Biochemist: Our target is a glycosyl hydrolase 115 C-terminal domain-containing protein from Clostridiaceae: MDVAIKFPICNIIACEDIAINSEQKMYICNPFTGSSGKIMKRFFTYTVIQGIPNGEQIFKIQLLDSGNKLVKQTDETKVKVEENLIRAKTQWTNIMFQQSGEHSLRVLLKCNNFFEVIGSSNLYIK

The starting binder is an antibody Fv: VH: EVQLQESGPGLVKPGGSLSLSCAASGFSISNYRLSWVRQTPERGLEWVAYIGAFRGLTYAPSTVKGRFTVSRDNAKNTLYLQMNSLTSEDTAVYYCAADDVWGPSLKEYWGQGTLVTVSS VL: DIQMTQSPASLSASVGDRVTITCRASENIDDYLAWYQQKPGKSPKLLVYNADSLAEGVPSRFSGSGSGTDFSLTISSLQPEDFATYYCQHSSVDLITFGSGTKLEIK

Backbone model:
Amino acid sequence: MDVAIKFPICNIIACEDIAINSEQKMYICNPFTGSSGKIMKRFFTYTVIQGIPNGEQIFKIQLLDSGNKLVKQTDETKVKVEENLIRAKTQWTNIMFQQSGEHSLRVLLKCNNFFEVIGSSNLYIK
Amino acid sequence: EVQLQESGPGLVKPGGSLSLSCAASGFSISNYRLSWVRQTPERGLEWVAYIGAFRGLTYAPSTVKGRFTVSRDNAKNTLYLQMNSLTSEDTAVYYCAADDVWGPSLKEYWGQGTLVTVSS
Amino acid sequence: DIQMTQSPASLSASVGDRVTITCRASENIDDYLAWYQQKPGKSPKLLVYNADSLAEGVPSRFSGSGSGTDFSLTISSLQPEDFATYYCQHSSVDLITFGSGTKLEIK
């Protein structure tokens, strides 16, 4: 694989807010890995996908409960990729958890006519 | 020339185990989702398992979950299916298939199929 | 789990006929539906993906349509080489489901 296509690398972080200051610098505010309550009125995820082909790409994010059942997912997001990179801010509102335990956020990339999971992070819900 | 070739046909008794292999030539499996699909005249095509291209995550339907394990060896350019606790309901022709995750057009390759017979 | 209901189970037709095969999903699958052709003794061949996109090398007499739950495959003028079994298929991350198939036979 001397000239191999690099596999995409995806990182996703949950946080309380994402702020942009007057110099257009982005701040990830209070990243977290869990919640003490079963209702989250608002939070954000910041997603970075590296090594993805340029051009139009489609991704979505799913939140799964501790039994791997869907809690909520985003709509499909179209992005025109430049420099083999996606940086994405996603707002989540009014999330009500029915289960305690280890939940997961997983990032899905559209690969022609199917989706693959390219990244994930865990959220622990008390 | 692109080819997927399943291991030869297998005969196994109920409760037994069998391992299938699928060798790829003419392309690298590294950027492919790899699947096993089986077929009988009565049930048609049935997906059995797949393993993803990027993170090696595996998926299988409830009918075979826990009994069948799919794996890949990108260095040997080969896909595998380990089948345990076999019953007569697992008798079928087994195909391997590969789906390109990136190309500008959808590329999909299939093997010729191999017969697995589970009988006394 | 998503169920794919395919009809008819079999169909007899003559060369030159227009035929339509249908597939219904038990829930909304947007346009993530494919059609496959399989001839006896051969592996499946992809005809249509994403509901209405023709795979490379597939004759233009084949067309797919539909979205949501109801889908169809149409052959506008049946040729001798089109007698085969046809399958619809849906793929999600966790599940791949085929329809039960439609056998298309020469009358």

Where do they meet?

Structural biologist: Mainly along the target's strands and turn from R106 to G119, with neighboring loop residues including I5, F7, P8 and P53. Antibody residues carry HC or LC for heavy or light chain, numbered sequentially along each; unprefixed residues are the target's. Every structure and outcome here is computed rather than measured.

Biochemist: Would swapping the starting design for the HC S30G variant improve our hit?

Structural biologist: No, it's predicted to be a lateral move. The serine only grazes F7, and glycine makes no lasting contact, so there seems little to lose.

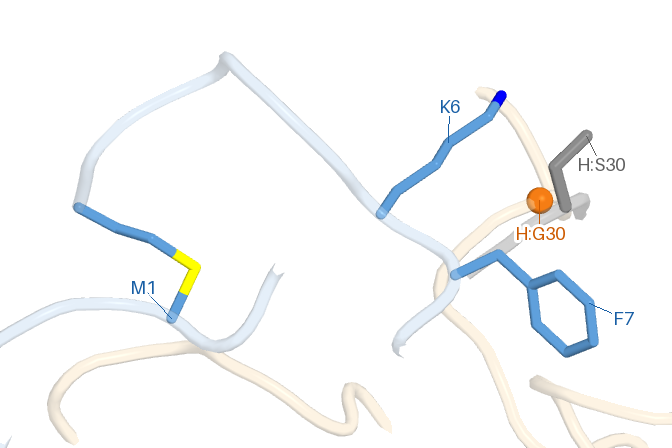
HC S30G near target K6 and F7, with old side chains gray, new ones orange and target residues blue. Throughout, dashed lines are the polar contacts of just the one model drawn; a bond that most other predictions lack is treated as absent in the text.

Biochemist: What happens to binding with HC G52I/F54I?

Structural biologist: Predicted binding gets far weaker. HC F54 normally nestles among F7, P8, C111, E116 and I118, while HC G52 skims E116. The variant cannot be placed reliably, so losing the ring and crowding the glycine's position are only possible explanations.

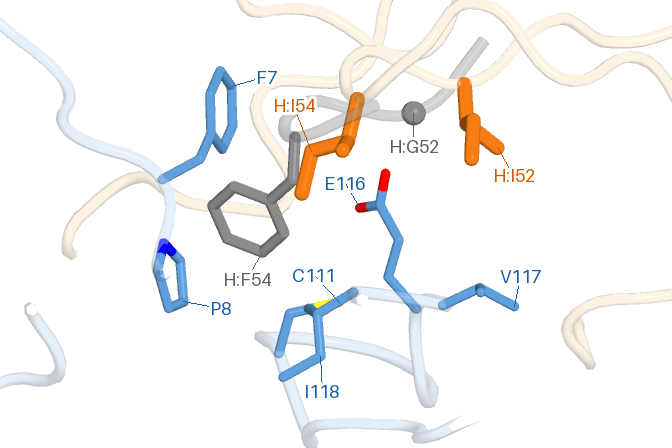
HC G52I/F54I with target F7, P8, E116 and I118.

Biochemist: Explain briefly how HC L106F affects binding.

Structural biologist: It leaves predicted binding about as is. Both side chains rest against N112 and N113, and the ring finds no additional partner.

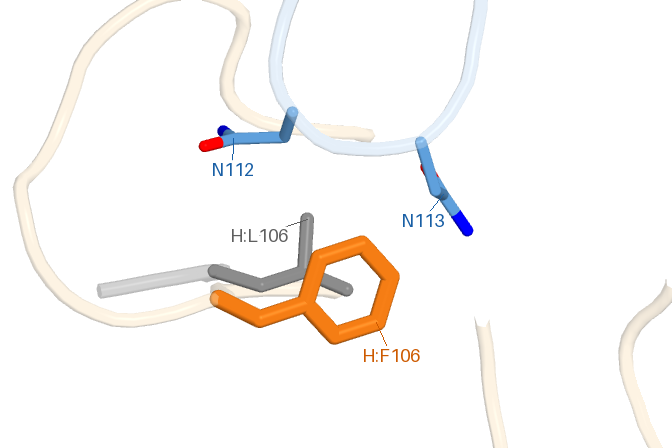
HC L106F with target N112 and N113.

Biochemist: Would switching to HC G103A improve our hit?

Structural biologist: Yes, a predicted improvement, and we carry it forward. A glancing contact with N112 becomes a backbone hydrogen bond, perhaps because alanine restrains the loop. HC F54 loses its backbone bond to E116 and HC L106 leaves N113, while LC V93 reaches R106.

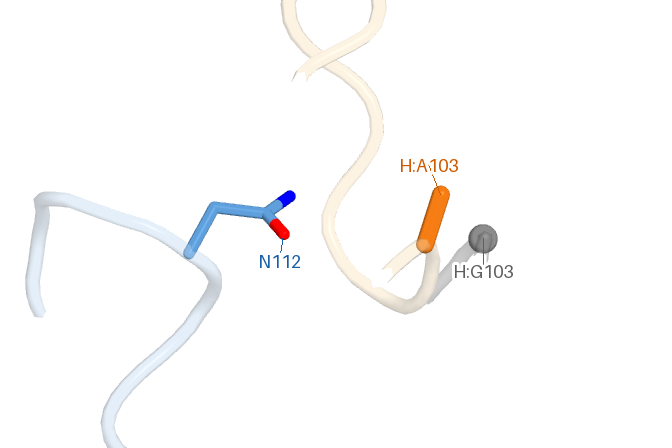
HC G103A with target N112.

Biochemist: What happens if we add HC R33L/LC Y32W?

Structural biologist: Modelled binding gets much weaker. Leucine still meets F114, and tryptophan keeps tyrosine's contacts with E76 and F115. HC V101 comes away from F114, suggesting disturbed packing, but neither change can be blamed alone.

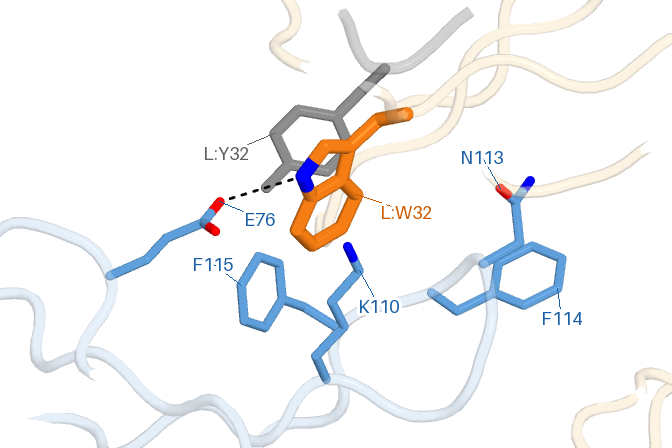
LC Y32W with target E76, K110 and F115.

Biochemist: What does HC R33S do?

Structural biologist: It severely erodes predicted binding. Arginine lies against F114, whereas the serine variant has no dependable placement. I infer that arginine's reach or charge matters, which would also fit the leucine result.

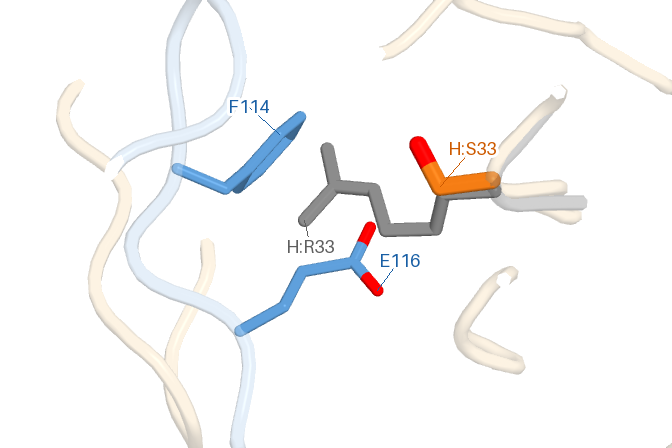
HC R33S with target F114 and E116.

Biochemist: Would HC D100W improve on the best design so far?

Structural biologist: Yes, it's a computed improvement, so it joins HC G103A. Aspartate's backbone hydrogen bond to N112 goes, and tryptophan merely brushes F114. Those contacts don't explain the gain.

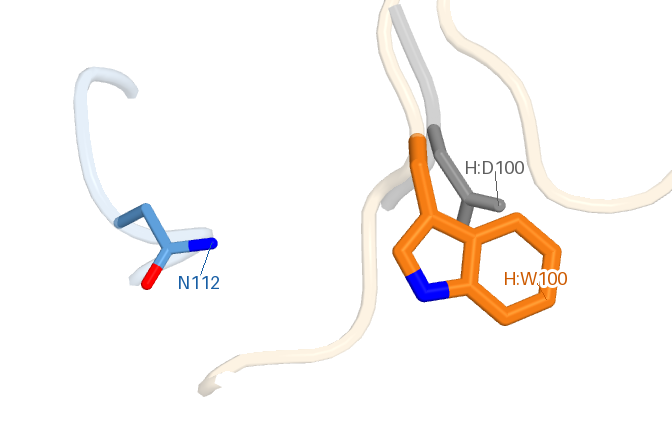
HC D100W with target N112.

Biochemist: What happens to binding with HC D99V?

Structural biologist: It's predicted to weaken. Valine touches F114 as aspartate does, and LC Y32 even gains a hydrogen bond to K110, so the contacts leave the cause unclear.

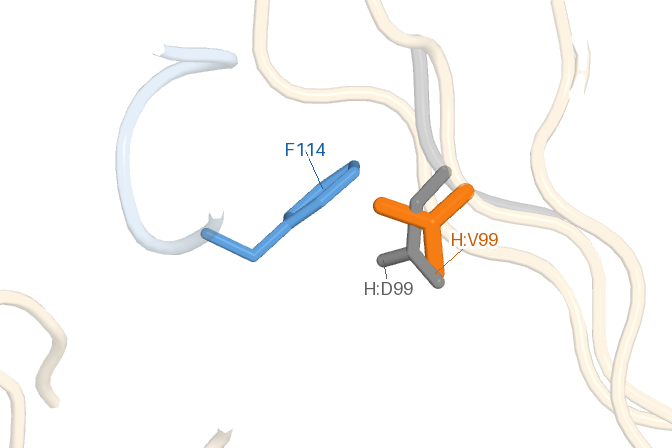
HC D99V with target F114.

Biochemist: Explain how HC D99F affects binding.

Structural biologist: Expected binding stays level with the best design so far. The F114 contact persists, and HC N31 and HC R33 gain hydrogen bonds to the target's backbone. The negative charge seems dispensable; valine's problem may be its branching close to the backbone.

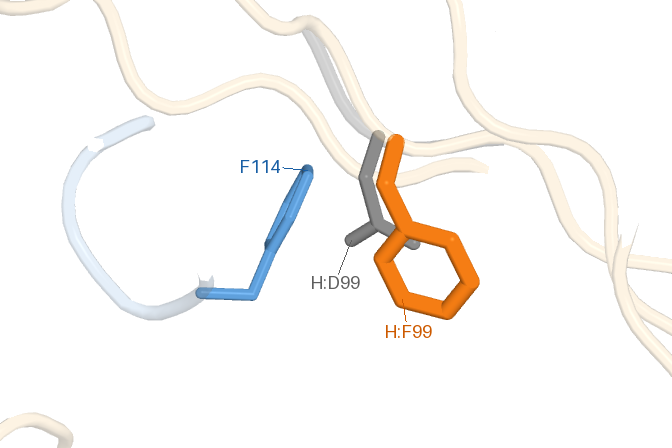
HC D99F with target F114.

Biochemist: Would the HC P104Q/L106G variant improve our hit?

Structural biologist: No, a large predicted setback. Glutamine, like proline, hardly reaches N112, and glycine gives up leucine's packing there. Removing proline while adding glycine could loosen the loop, though their effects aren't separated.

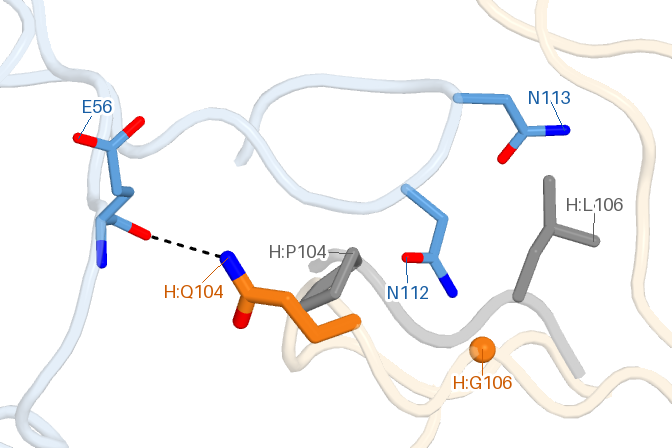
HC P104Q/L106G with target E56, N112 and N113.

Biochemist: What happens if we go with HC W102F/LC Y49H?

Structural biologist: Computed binding gets weaker. Phenylalanine keeps P8, P53 and L109 but loses I52, while histidine retains tyrosine's contact with N113. A smaller ring may cover that hydrophobic patch less well, although the LC change could contribute.

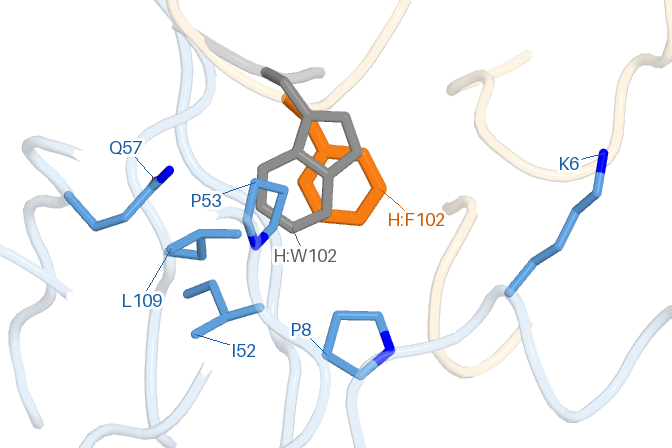
HC W102F with target P8, I52, P53 and L109.

Biochemist: Briefly, how does HC R55L/LC S91D affect binding?

Structural biologist: It boosts predicted binding, and both changes stay. Leucine drops arginine's contact with G119 but keeps V117 and I118, plausibly better partners for a nonpolar side chain. The aspartate, like the serine, scarcely meets the target. Elsewhere, HC N31 hydrogen-bonds to the I5 backbone and HC A53 settles against F7. Neither change earns sole credit.

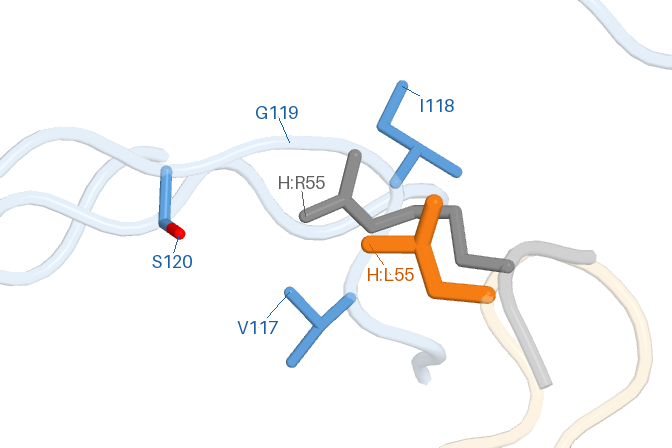
HC R55L with target V117, I118 and G119.

Biochemist: Would adding HC S28T improve our hit?

Structural biologist: No, the prediction is a sideways step. Either residue only skirts D2, so the extra methyl apparently has little to do.

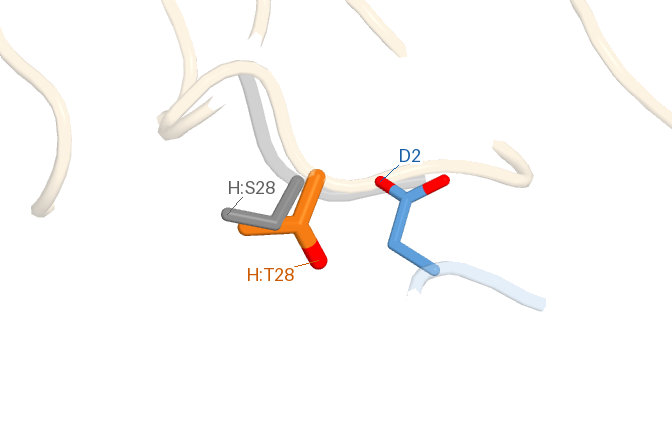
HC S28T with target D2.

Biochemist: What happens to binding with HC S105Y?

Structural biologist: Nothing much, by prediction. Both residues make a backbone hydrogen bond with N112, and the ring adds no packing against the target.

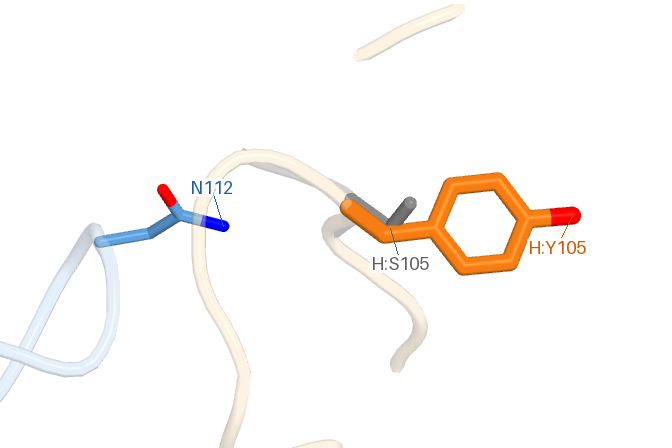
HC S105Y with target N112.

Biochemist: Explain what HC G26F does to binding.

Structural biologist: It leaves modelled binding essentially as is. Neither residue holds a target contact, so the added hydrophobic surface presumably goes unused.

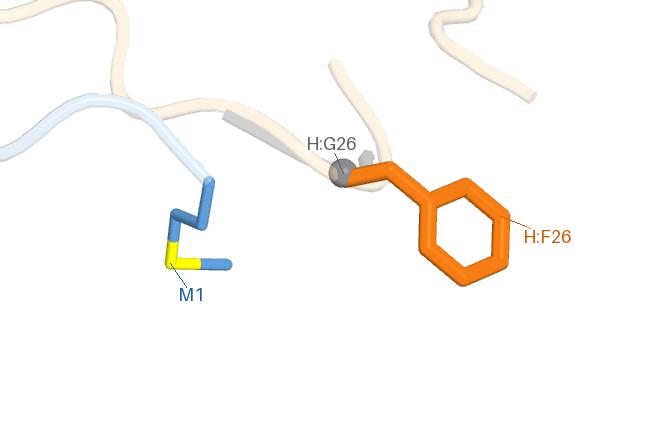
HC G26F with target M1.

Biochemist: Would swapping the best design so far for HC S105G help?

Structural biologist: No, it's expected to be a lateral move. This position loses its backbone hydrogen bond to N112, but HC W102 picks one up, which may compensate.

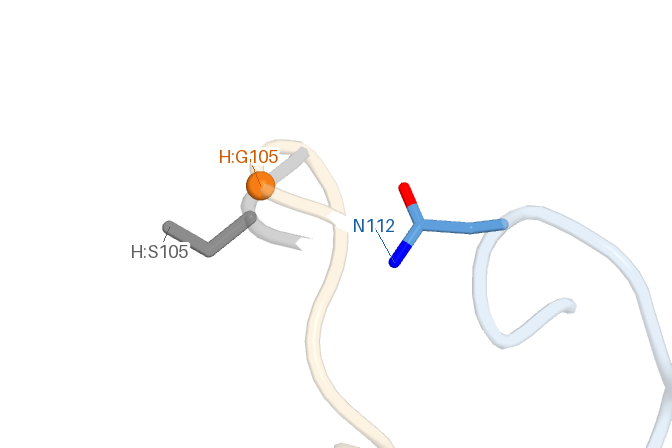
HC S105G with target N112.

Biochemist: What happens if we go with HC N31K/W102R?

Structural biologist: Predicted binding gets weaker. Lysine touches I5 and F7 but loses asparagine's bond to the I5 backbone. Arginine bonds to the K6 backbone but abandons tryptophan's contacts with P8 and L109, and HC W100 slips off I5. Charge may suit this hydrophobic patch poorly, though either change could be responsible.

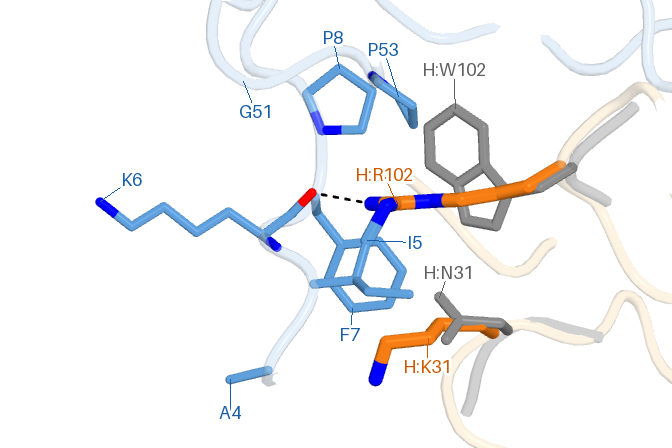
HC N31K/W102R with target I5, K6, F7, P8 and P53.

Biochemist: Which design is best overall?

Structural biologist: The one carrying HC R55L/D100W/G103A and LC S91D. It is predicted to bind far better than the start, with a confidently modelled interface: VH: EVQLQESGPGLVKPGGSLSLSCAASGFSISNYRLSWVRQTPERGLEWVAYIGAFLGLTYAPSTVKGRFTVSRDNAKNTLYLQMNSLTSEDTAVYYCAADWVWAPSLKEYWGQGTLVTVSS VL: DIQMTQSPASLSASVGDRVTITCRASENIDDYLAWYQQKPGKSPKLLVYNADSLAEGVPSRFSGSGSGTDFSLTISSLQPEDFATYYCQHDSVDLITFGSGTKLEIK

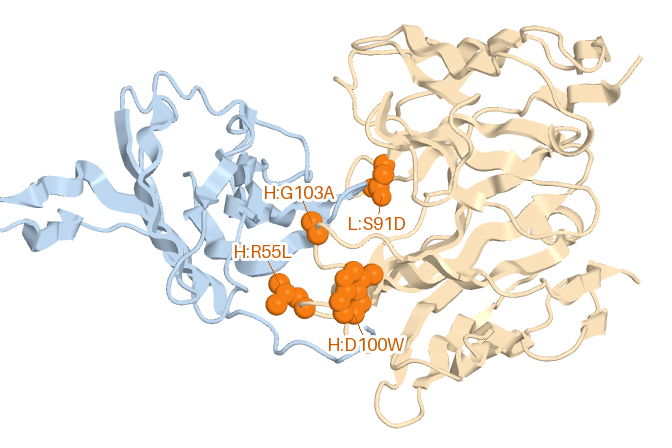
The whole final complex, target pale blue and binder pale orange, with side chains that differ from the start as orange spheres.

Biochemist: So what does this target want from a binder?

Structural biologist: The predictions favor large aromatics on its hydrophobic surface: HC F54 against F7, P8 and I118, and HC W102 against I5, P8, P53 and L109, though both were changed only alongside another residue. Single changes support arginine at HC 33 beside F114, alanine over glycine at HC 103, and tryptophan at HC 100, which ends up against I5. Leucine at HC 55, over V117 and I118, is favored together with LC D91.

Polar contacts surround these in the model: LC Y32 hydrogen-bonds to E76, and salt bridges, untested here, join LC D94 to R106 and HC K107 to D2. The changes at HC 26, 28, 30 and 105 offer little. The predictions argue against serine at HC 33 and valine at HC 99, and for caution with combinations that replace the central aromatics, crowd HC G52, or strip proline and bulk from HC 104 and 106.